Shaping a nanobody against a bacterial DUF3253 protein

The starting design is a 122-residue nanobody that rests all three CDR loops on its target, a bacterial DUF3253 domain-containing protein. All structures and binding effects here are computed, not measured.

Target: MSKASDAAPDVNIQEREIETRMLELLGQRSPGSSICPSDVARSLASEERAWRALMEPVRSTAESLARRGVVRVTQGTSDVDLSQPVKGPVRIRRGADWPE

Starting nanobody: QVQLQESGGGLVQAGGSLRLSCAASGNIDSDLPRGWYRQAPGKEREFVAGINGLGFASYADSVKGRFTISRDNAKNTVYLQMNSLKPEDTAVYYCAVAEDDFWRGVTDVKYWGQGTQVTVSS

The predicted pose of the binder on its target:
Amino acid sequence: MSKASDAAPDVNIQEREIETRMLELLGQRSPGSSICPSDVARSLASEERAWRALMEPVRSTAESLARRGVVRVTQGTSDVDLSQPVKGPVRIRRGADWPE
Amino acid sequence: QVQLQESGGGLVQAGGSLRLSCAASGNIDSDLPRGWYRQAPGKEREFVAGINGLGFASYADSVKGRFTISRDNAKNTVYLQMNSLKPEDTAVYYCAVAEDDFWRGVTDVKYWGQGTQVTVSS
């Protein structure tokens, strides 16, 4: 059997944990508010090396939720698509299909 | 028109304390991180401390344990409490507002203040 699954974190469990935390943090703020990917990463890991390692998984989770309409990923007032190269920081906001 | 106004700088003896304030005015998103950078003569501007919209604070290694960042969202103001000051803390201190939590450095900074001088005498 491949050892790739033993050497890498379980993507489904990690993604569910990231998704849960992202929705929790965003839901604790007013509906028009935003958070950034590092807010989520830092809520999951306190040490800098650890939360920096979570930045790509967090961005990937935001992309997945954005495809489902649950969140929006924005630069300024414009939506951006994280499946494509995106330069600069982004904000995460509630989407049209945000669960109440 | 976003404006950042620093105050609280000045001259202090080594071992002393100062509290910097930065009040923001204009239409600025209160969710955006706030922070402090500093620049000594002949050196590059360097990160000192940041605090995001959720209250997570970050510090440069050189100031950890001596400096504390905080914010008052009602006053749209960020503070830097500087204790146990050393001559090497002498610099112009700049208030900053970022789009993300300063983790990419200055490329995250959207607005800069004018700066306030801090001078620590030995």

Numbering is sequential along each chain, with no antibody scheme. CDR1 meets the target's R29, S33, S34 and R91. CDR2 lies against the helical stretch around target D39 and R42, and CDR3 reaches from target P89 across to W51, R52 and M55. Each round mutates the parent, the best design so far.

Round 1. What is the verdict on L32W/L54K?

Result: Predicted to be detrimental. The parent's L32 leans on target R91, and its L54 on target L25, R29 and D39. Lysine may be unwelcome beside that arginine, but the variant cannot be placed reliably, so this is conjecture.

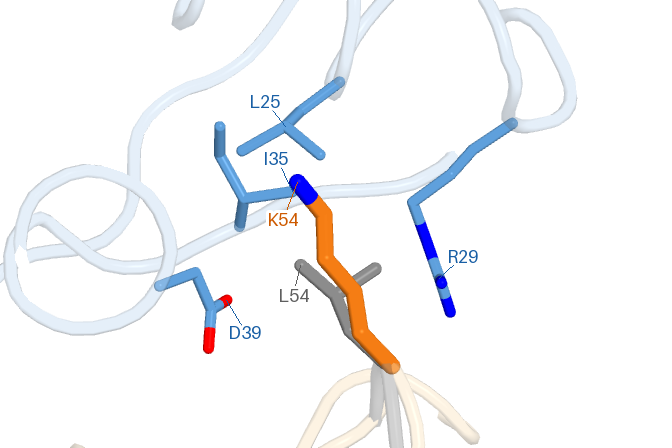
L54K is laid onto the parent's pose near target L25, R29 and D39, with the old side chain gray, the new orange and the target blue. Each close-up shows one of several predicted models, with close polar atoms joined by dashes; a bond that most other predictions lack is treated as absent in the text.

Round 2. Before ordering D31E/E99Q, should we expect weaker binding?

Result: Yes, predicted binding suffers. Binder D31 forms a salt bridge with target R29, while binder E99 touches target P89 and R91. The mutations lengthen one acid and neutralize the other, and no dependable pose shows which matters.

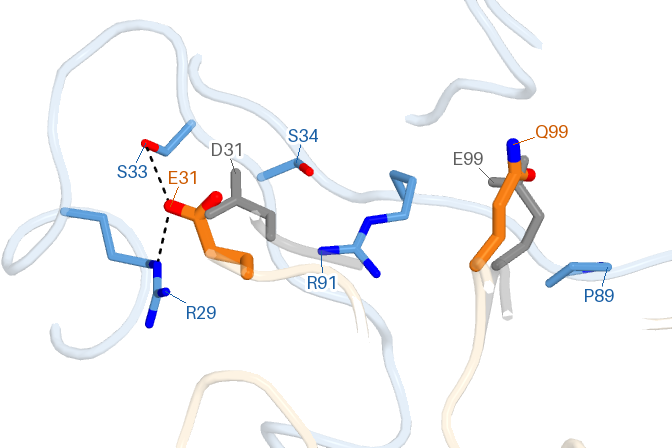
D31E/E99Q is shown with target R29, S34, P89 and R91.

Round 3. Does L54R/S58W hurt binding?

Result: Yes, it is predicted to hurt. Arginine puts a positive charge where leucine met target R29, and tryptophan replaces a small serine hydrogen-bonded to target R42. Repulsion or crowding is plausible, though the new contacts are uncertain.

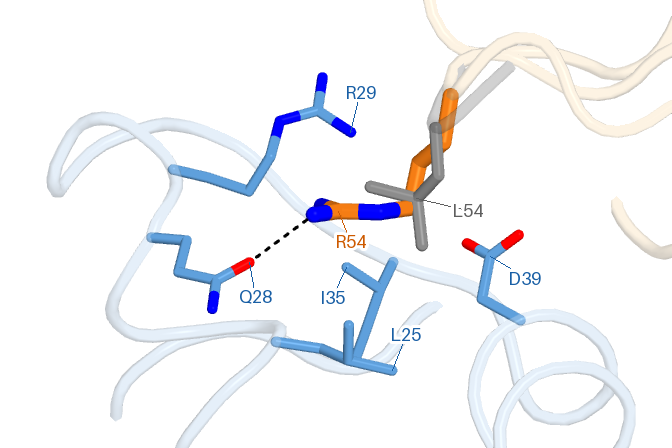
L54R is shown near target L25, R29 and D39.

Round 4. How does D31W/L32Q fare?

Result: Worse, by prediction. CDR1 gives up both the acid paired with target R29 and the leucine resting on target R91. Where their replacements settle is unclear.

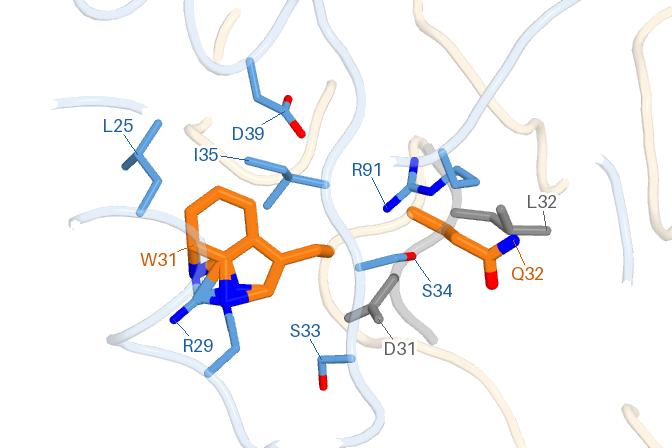
D31W/L32Q appears with target R29, S34 and R91.

Round 5. If we order L54P/R104T, do we risk losing binding?

Result: Yes, computed binding suffers, and no convincing pose emerges. Threonine removes a positive charge near target R59, which looks helpful, but proline replaces a packing leucine and may distort CDR2.

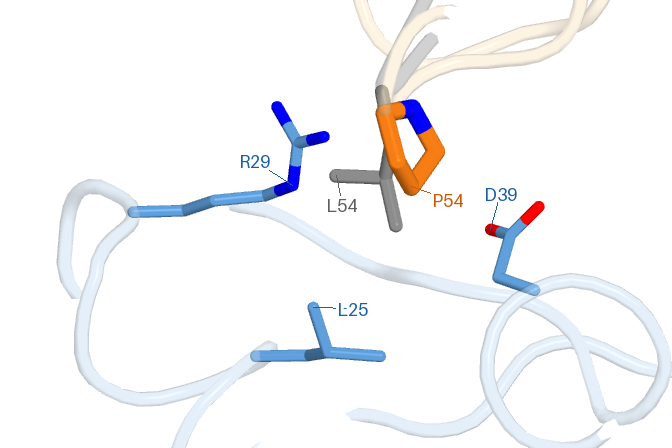
L54P appears beside target L25, R29 and D39.

Round 6. Does D29Q/D31Q weaken binding?

Result: Yes, in the prediction. Binder D29 only grazes target S34 and R93, whereas binder D31 holds the salt bridge. Losing both acids may reduce attraction to the nearby target arginines, but the variant's placement is too uncertain to tell.

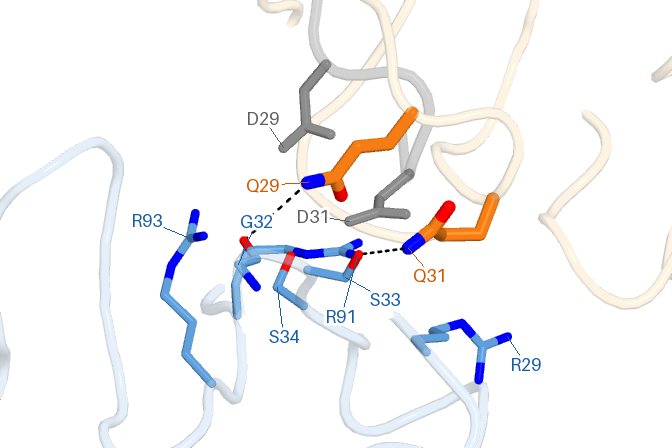
D29Q/D31Q is drawn with target R29, S34 and R93.

Round 7. What is the verdict on F56L/A57Q?

Result: Predicted to be neutral, so the parent stays. At binder position 56, leucine keeps phenylalanine's contact with target R42 but loses target S43. Binder position 57 bonds to that arginine through its backbone, which probably lets the side chain vary.

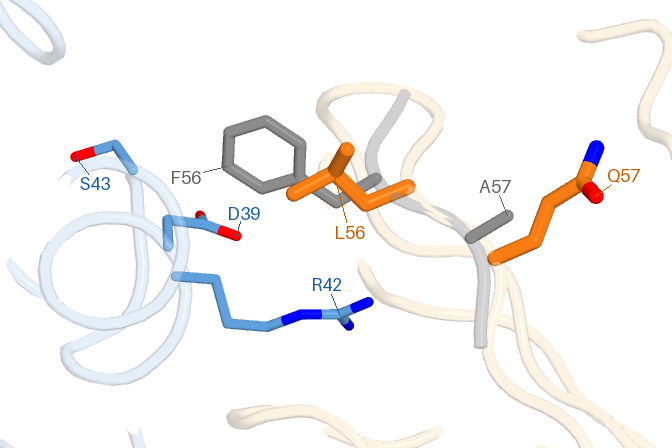
F56L/A57Q is shown with target D39, R42 and S43.

Round 8. Before S58G/W103Y goes on an order sheet, does it cost any binding?

Result: No, predicted binding is about the same, and the parent stays. Glycine loses the hydrogen bond to target R42. Tyrosine leaves the tryptophan's site on target W51, R52 and M55 for target G88 and P89. Binder F102 takes up contact with target R52, possibly compensating.

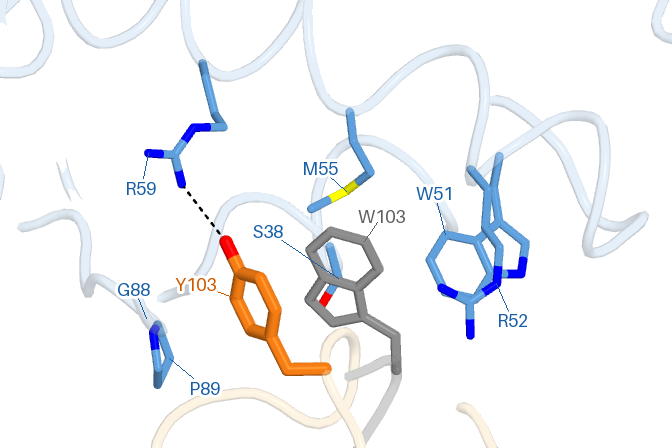
W103Y is drawn with target W51, R52, M55, G88 and P89.

Round 9. Does L32W/A57Q hurt binding?

Result: No, predicted binding improves greatly, and this becomes the parent. Binder W32 rests on target R91 as leucine did, and binder Q57 keeps the backbone bond to target R42. Binder E99 gains packing on target R91 and a bond to the target's G76 backbone, and binder D108 reaches target P89, although binder D31 and G53 lose some contacts.

A broad aromatic ring suits an arginine's flat, charged end, so tryptophan may be the contributor, but neither mutation is tested alone. Its presence here also casts suspicion on L54K in round 1.

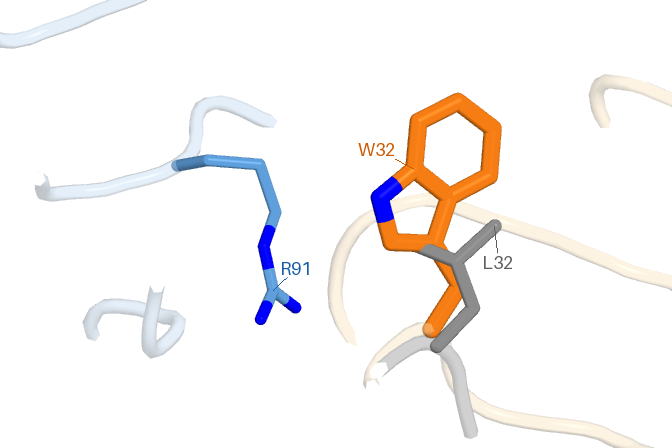
L32W is shown beside target R91.

Round 10. How does N52S/L54I fare?

Result: Predicted to be beneficial, and both mutations carry forward. Serine keeps asparagine's hydrogen bond to target D39. Isoleucine also touches that aspartate, while trading target L25 for R29. Binder D31 regains target S33 and S34 and adds a backbone bond to target R91, suggesting that the reshaped CDR2 helps CDR1 settle.

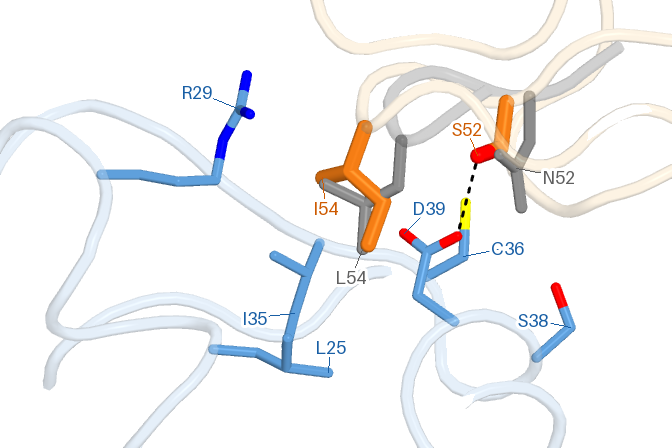
N52S/L54I appears with target L25, R29 and D39.

Round 11. Before ordering D31E/W103S, should we expect binding to suffer?

Result: Yes, the predicted loss is large. Glutamate keeps the salt bridge to target R29 but loses the backbone bond to target R91. Serine hydrogen-bonds to target R52 without replacing tryptophan's packing across target W51, R52 and M55. That lost surface is a likely cost, as is binder D101's broken salt bridge with target R42.

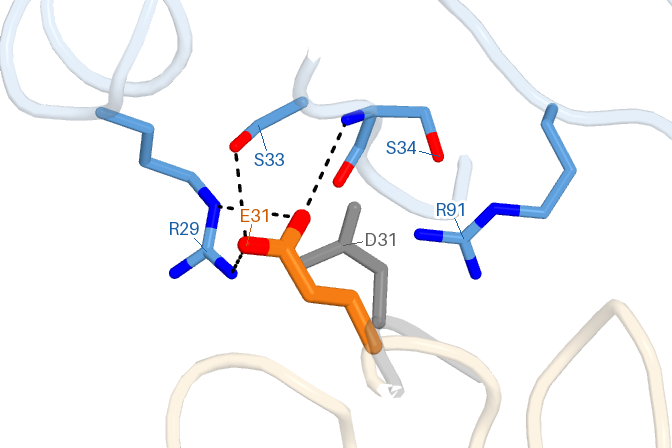
D31E is drawn with target R29, S33, S34 and R91.

Round 12. Does D31S/R104K hurt binding?

Result: No, it is predicted to help, and this becomes the parent. Binder S31 gives up the salt bridge, keeps the hydrogen bonds to target S34 and R91, and adds a side-chain bond to the latter. Binder D29 now bonds to target S33. Lysine makes no lasting contact where arginine sat near target R59, perhaps easing repulsion. Either mutation could explain the gain, but an acid at position 31 is evidently dispensable here.

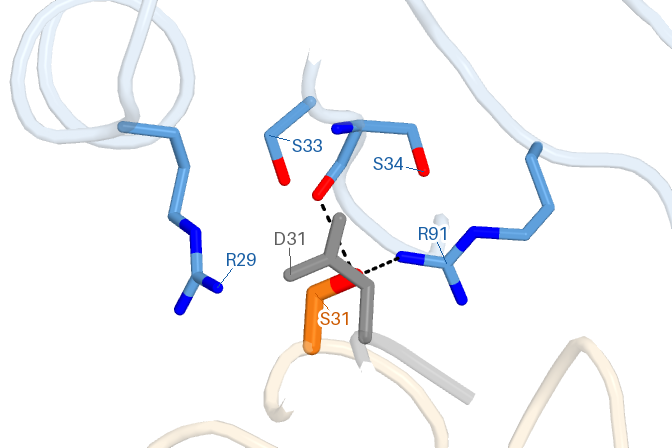
D31S is shown with target R29, S33, S34 and R91.

Round 13. What is the verdict on S30I/I54E?

Result: Predicted to be strongly detrimental. Binder position 30 loses its hydrogen bond to target R29. At position 54, glutamate gains a salt bridge to that arginine, but gives up target L25 and sits against the like-charged target D39. A site flanked by both charges may suit an uncharged side chain best, consistent with rounds 1 and 3.

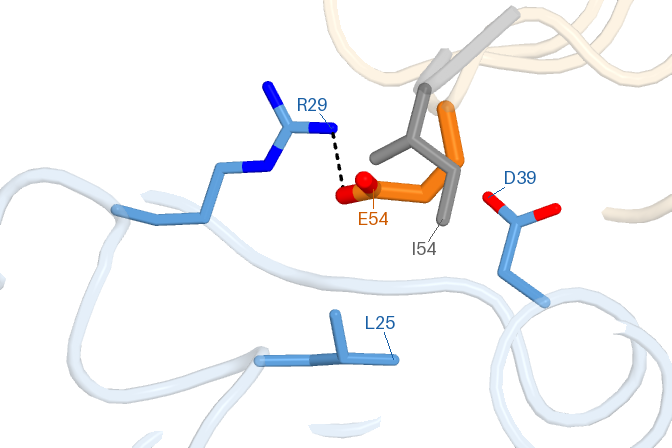
I54E appears among target L25, R29 and D39.

Round 14. If we order S52N/W103Y, should we expect a weaker binder?

Result: Yes, far weaker by prediction. Asparagine still bonds to target D39, while tyrosine again moves to target G88 and P89. Binder W32, P33 and I54 lose their packing on target R91, C36 and L25, respectively. Binder N52 and Y103 are tolerated together in round 8, so their cost seems to depend on the surrounding sequence.

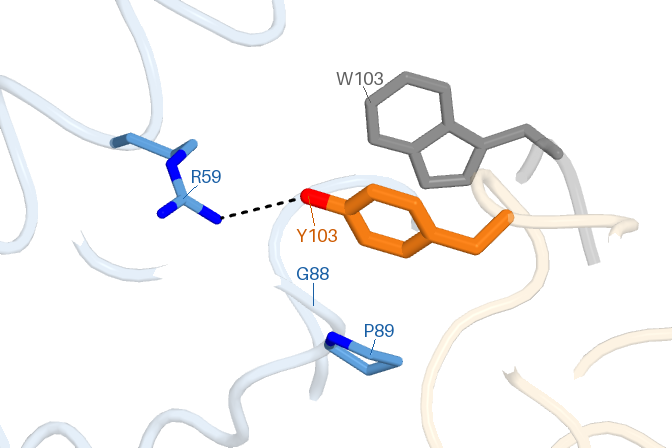
W103Y is shown near target R59, G88 and P89, with the parent laid onto the new pose.

Round 15. Does S31Q/P33D harm binding?

Result: Yes, predicted binding falls sharply. The parent's S31 bonds to target S34 and R91, and its P33 rests on target C36. A longer side chain and the loss of a rigid proline may unsettle CDR1, but there is no trustworthy pose to confirm it.

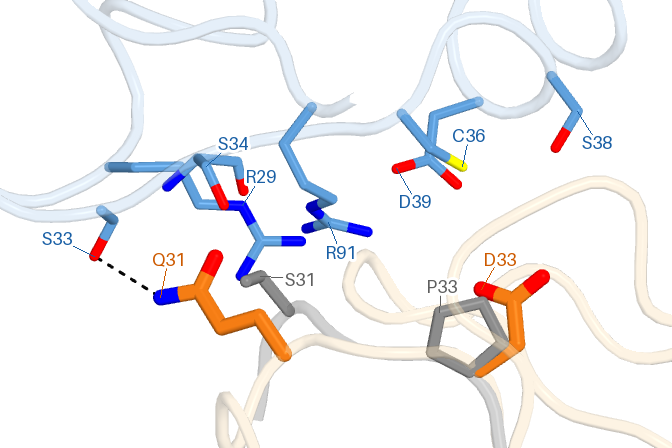
S31Q/P33D is drawn with target S34, C36 and R91.

Round 16. How does D101W/W103Y fare?

Result: Predicted to be far worse. Binder W101 lies against target R42 and W51, replacing aspartate's salt bridge to the arginine. Tyrosine this time stays by target W51 and M55, yet CDR1 loses contacts with target S33, S34 and C36. The added packing apparently cannot offset these changes.

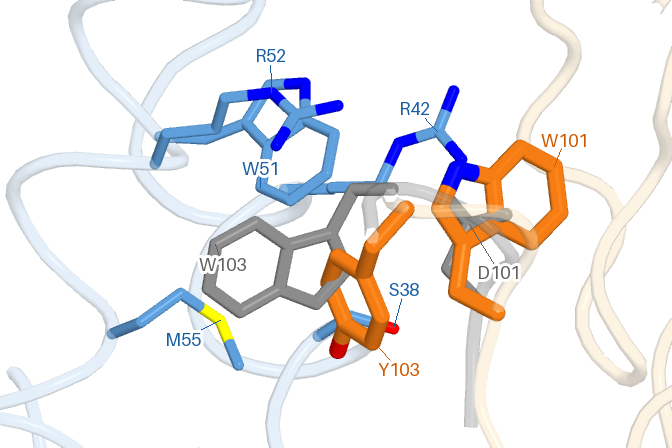
D101W/W103Y appears with target R42, W51, R52 and M55.

The best design comes from round 12 and carries D31S/L32W/N52S/L54I/A57Q/R104K. It is predicted to bind far better than the start, with a confidently modelled interface.

Final nanobody: QVQLQESGGGLVQAGGSLRLSCAASGNIDSSWPRGWYRQAPGKEREFVAGISGIGFQSYADSVKGRFTISRDNAKNTVYLQMNSLKPEDTAVYYCAVAEDDFWKGVTDVKYWGQGTQVTVSS

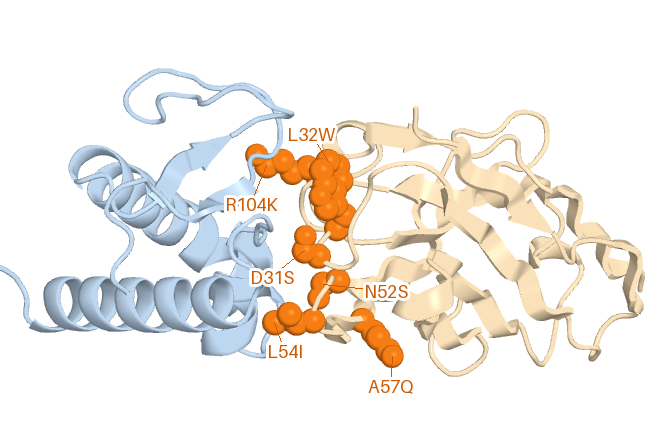
The final complex shows the target in pale blue and the binder in pale orange, with mutated side chains as orange spheres.

What does this target want? Because the mutations come in pairs, preferences at single positions remain inferences. In CDR1, the predictions favor small hydrogen-bonding residues at 30 and 31, facing target R29, S34 and R91, then tryptophan at 32 against target R91 and proline at 33 against target C36. In CDR2, they favor serine at 52 bonded to target D39 and a branched hydrophobic residue at 54. Positions 56 to 58 hold target R42 and appear more forgiving.

In CDR3, the predictions favor keeping binder E99 and D100 on target R91 and S38, an acid at 101 paired with target R42, and tryptophan at 103 across target W51, R52 and M55. They argue against charge or proline at 54, long or bulky residues at 31, shrinking 103 in the improved designs, and perhaps arginine at 104 beside target R59.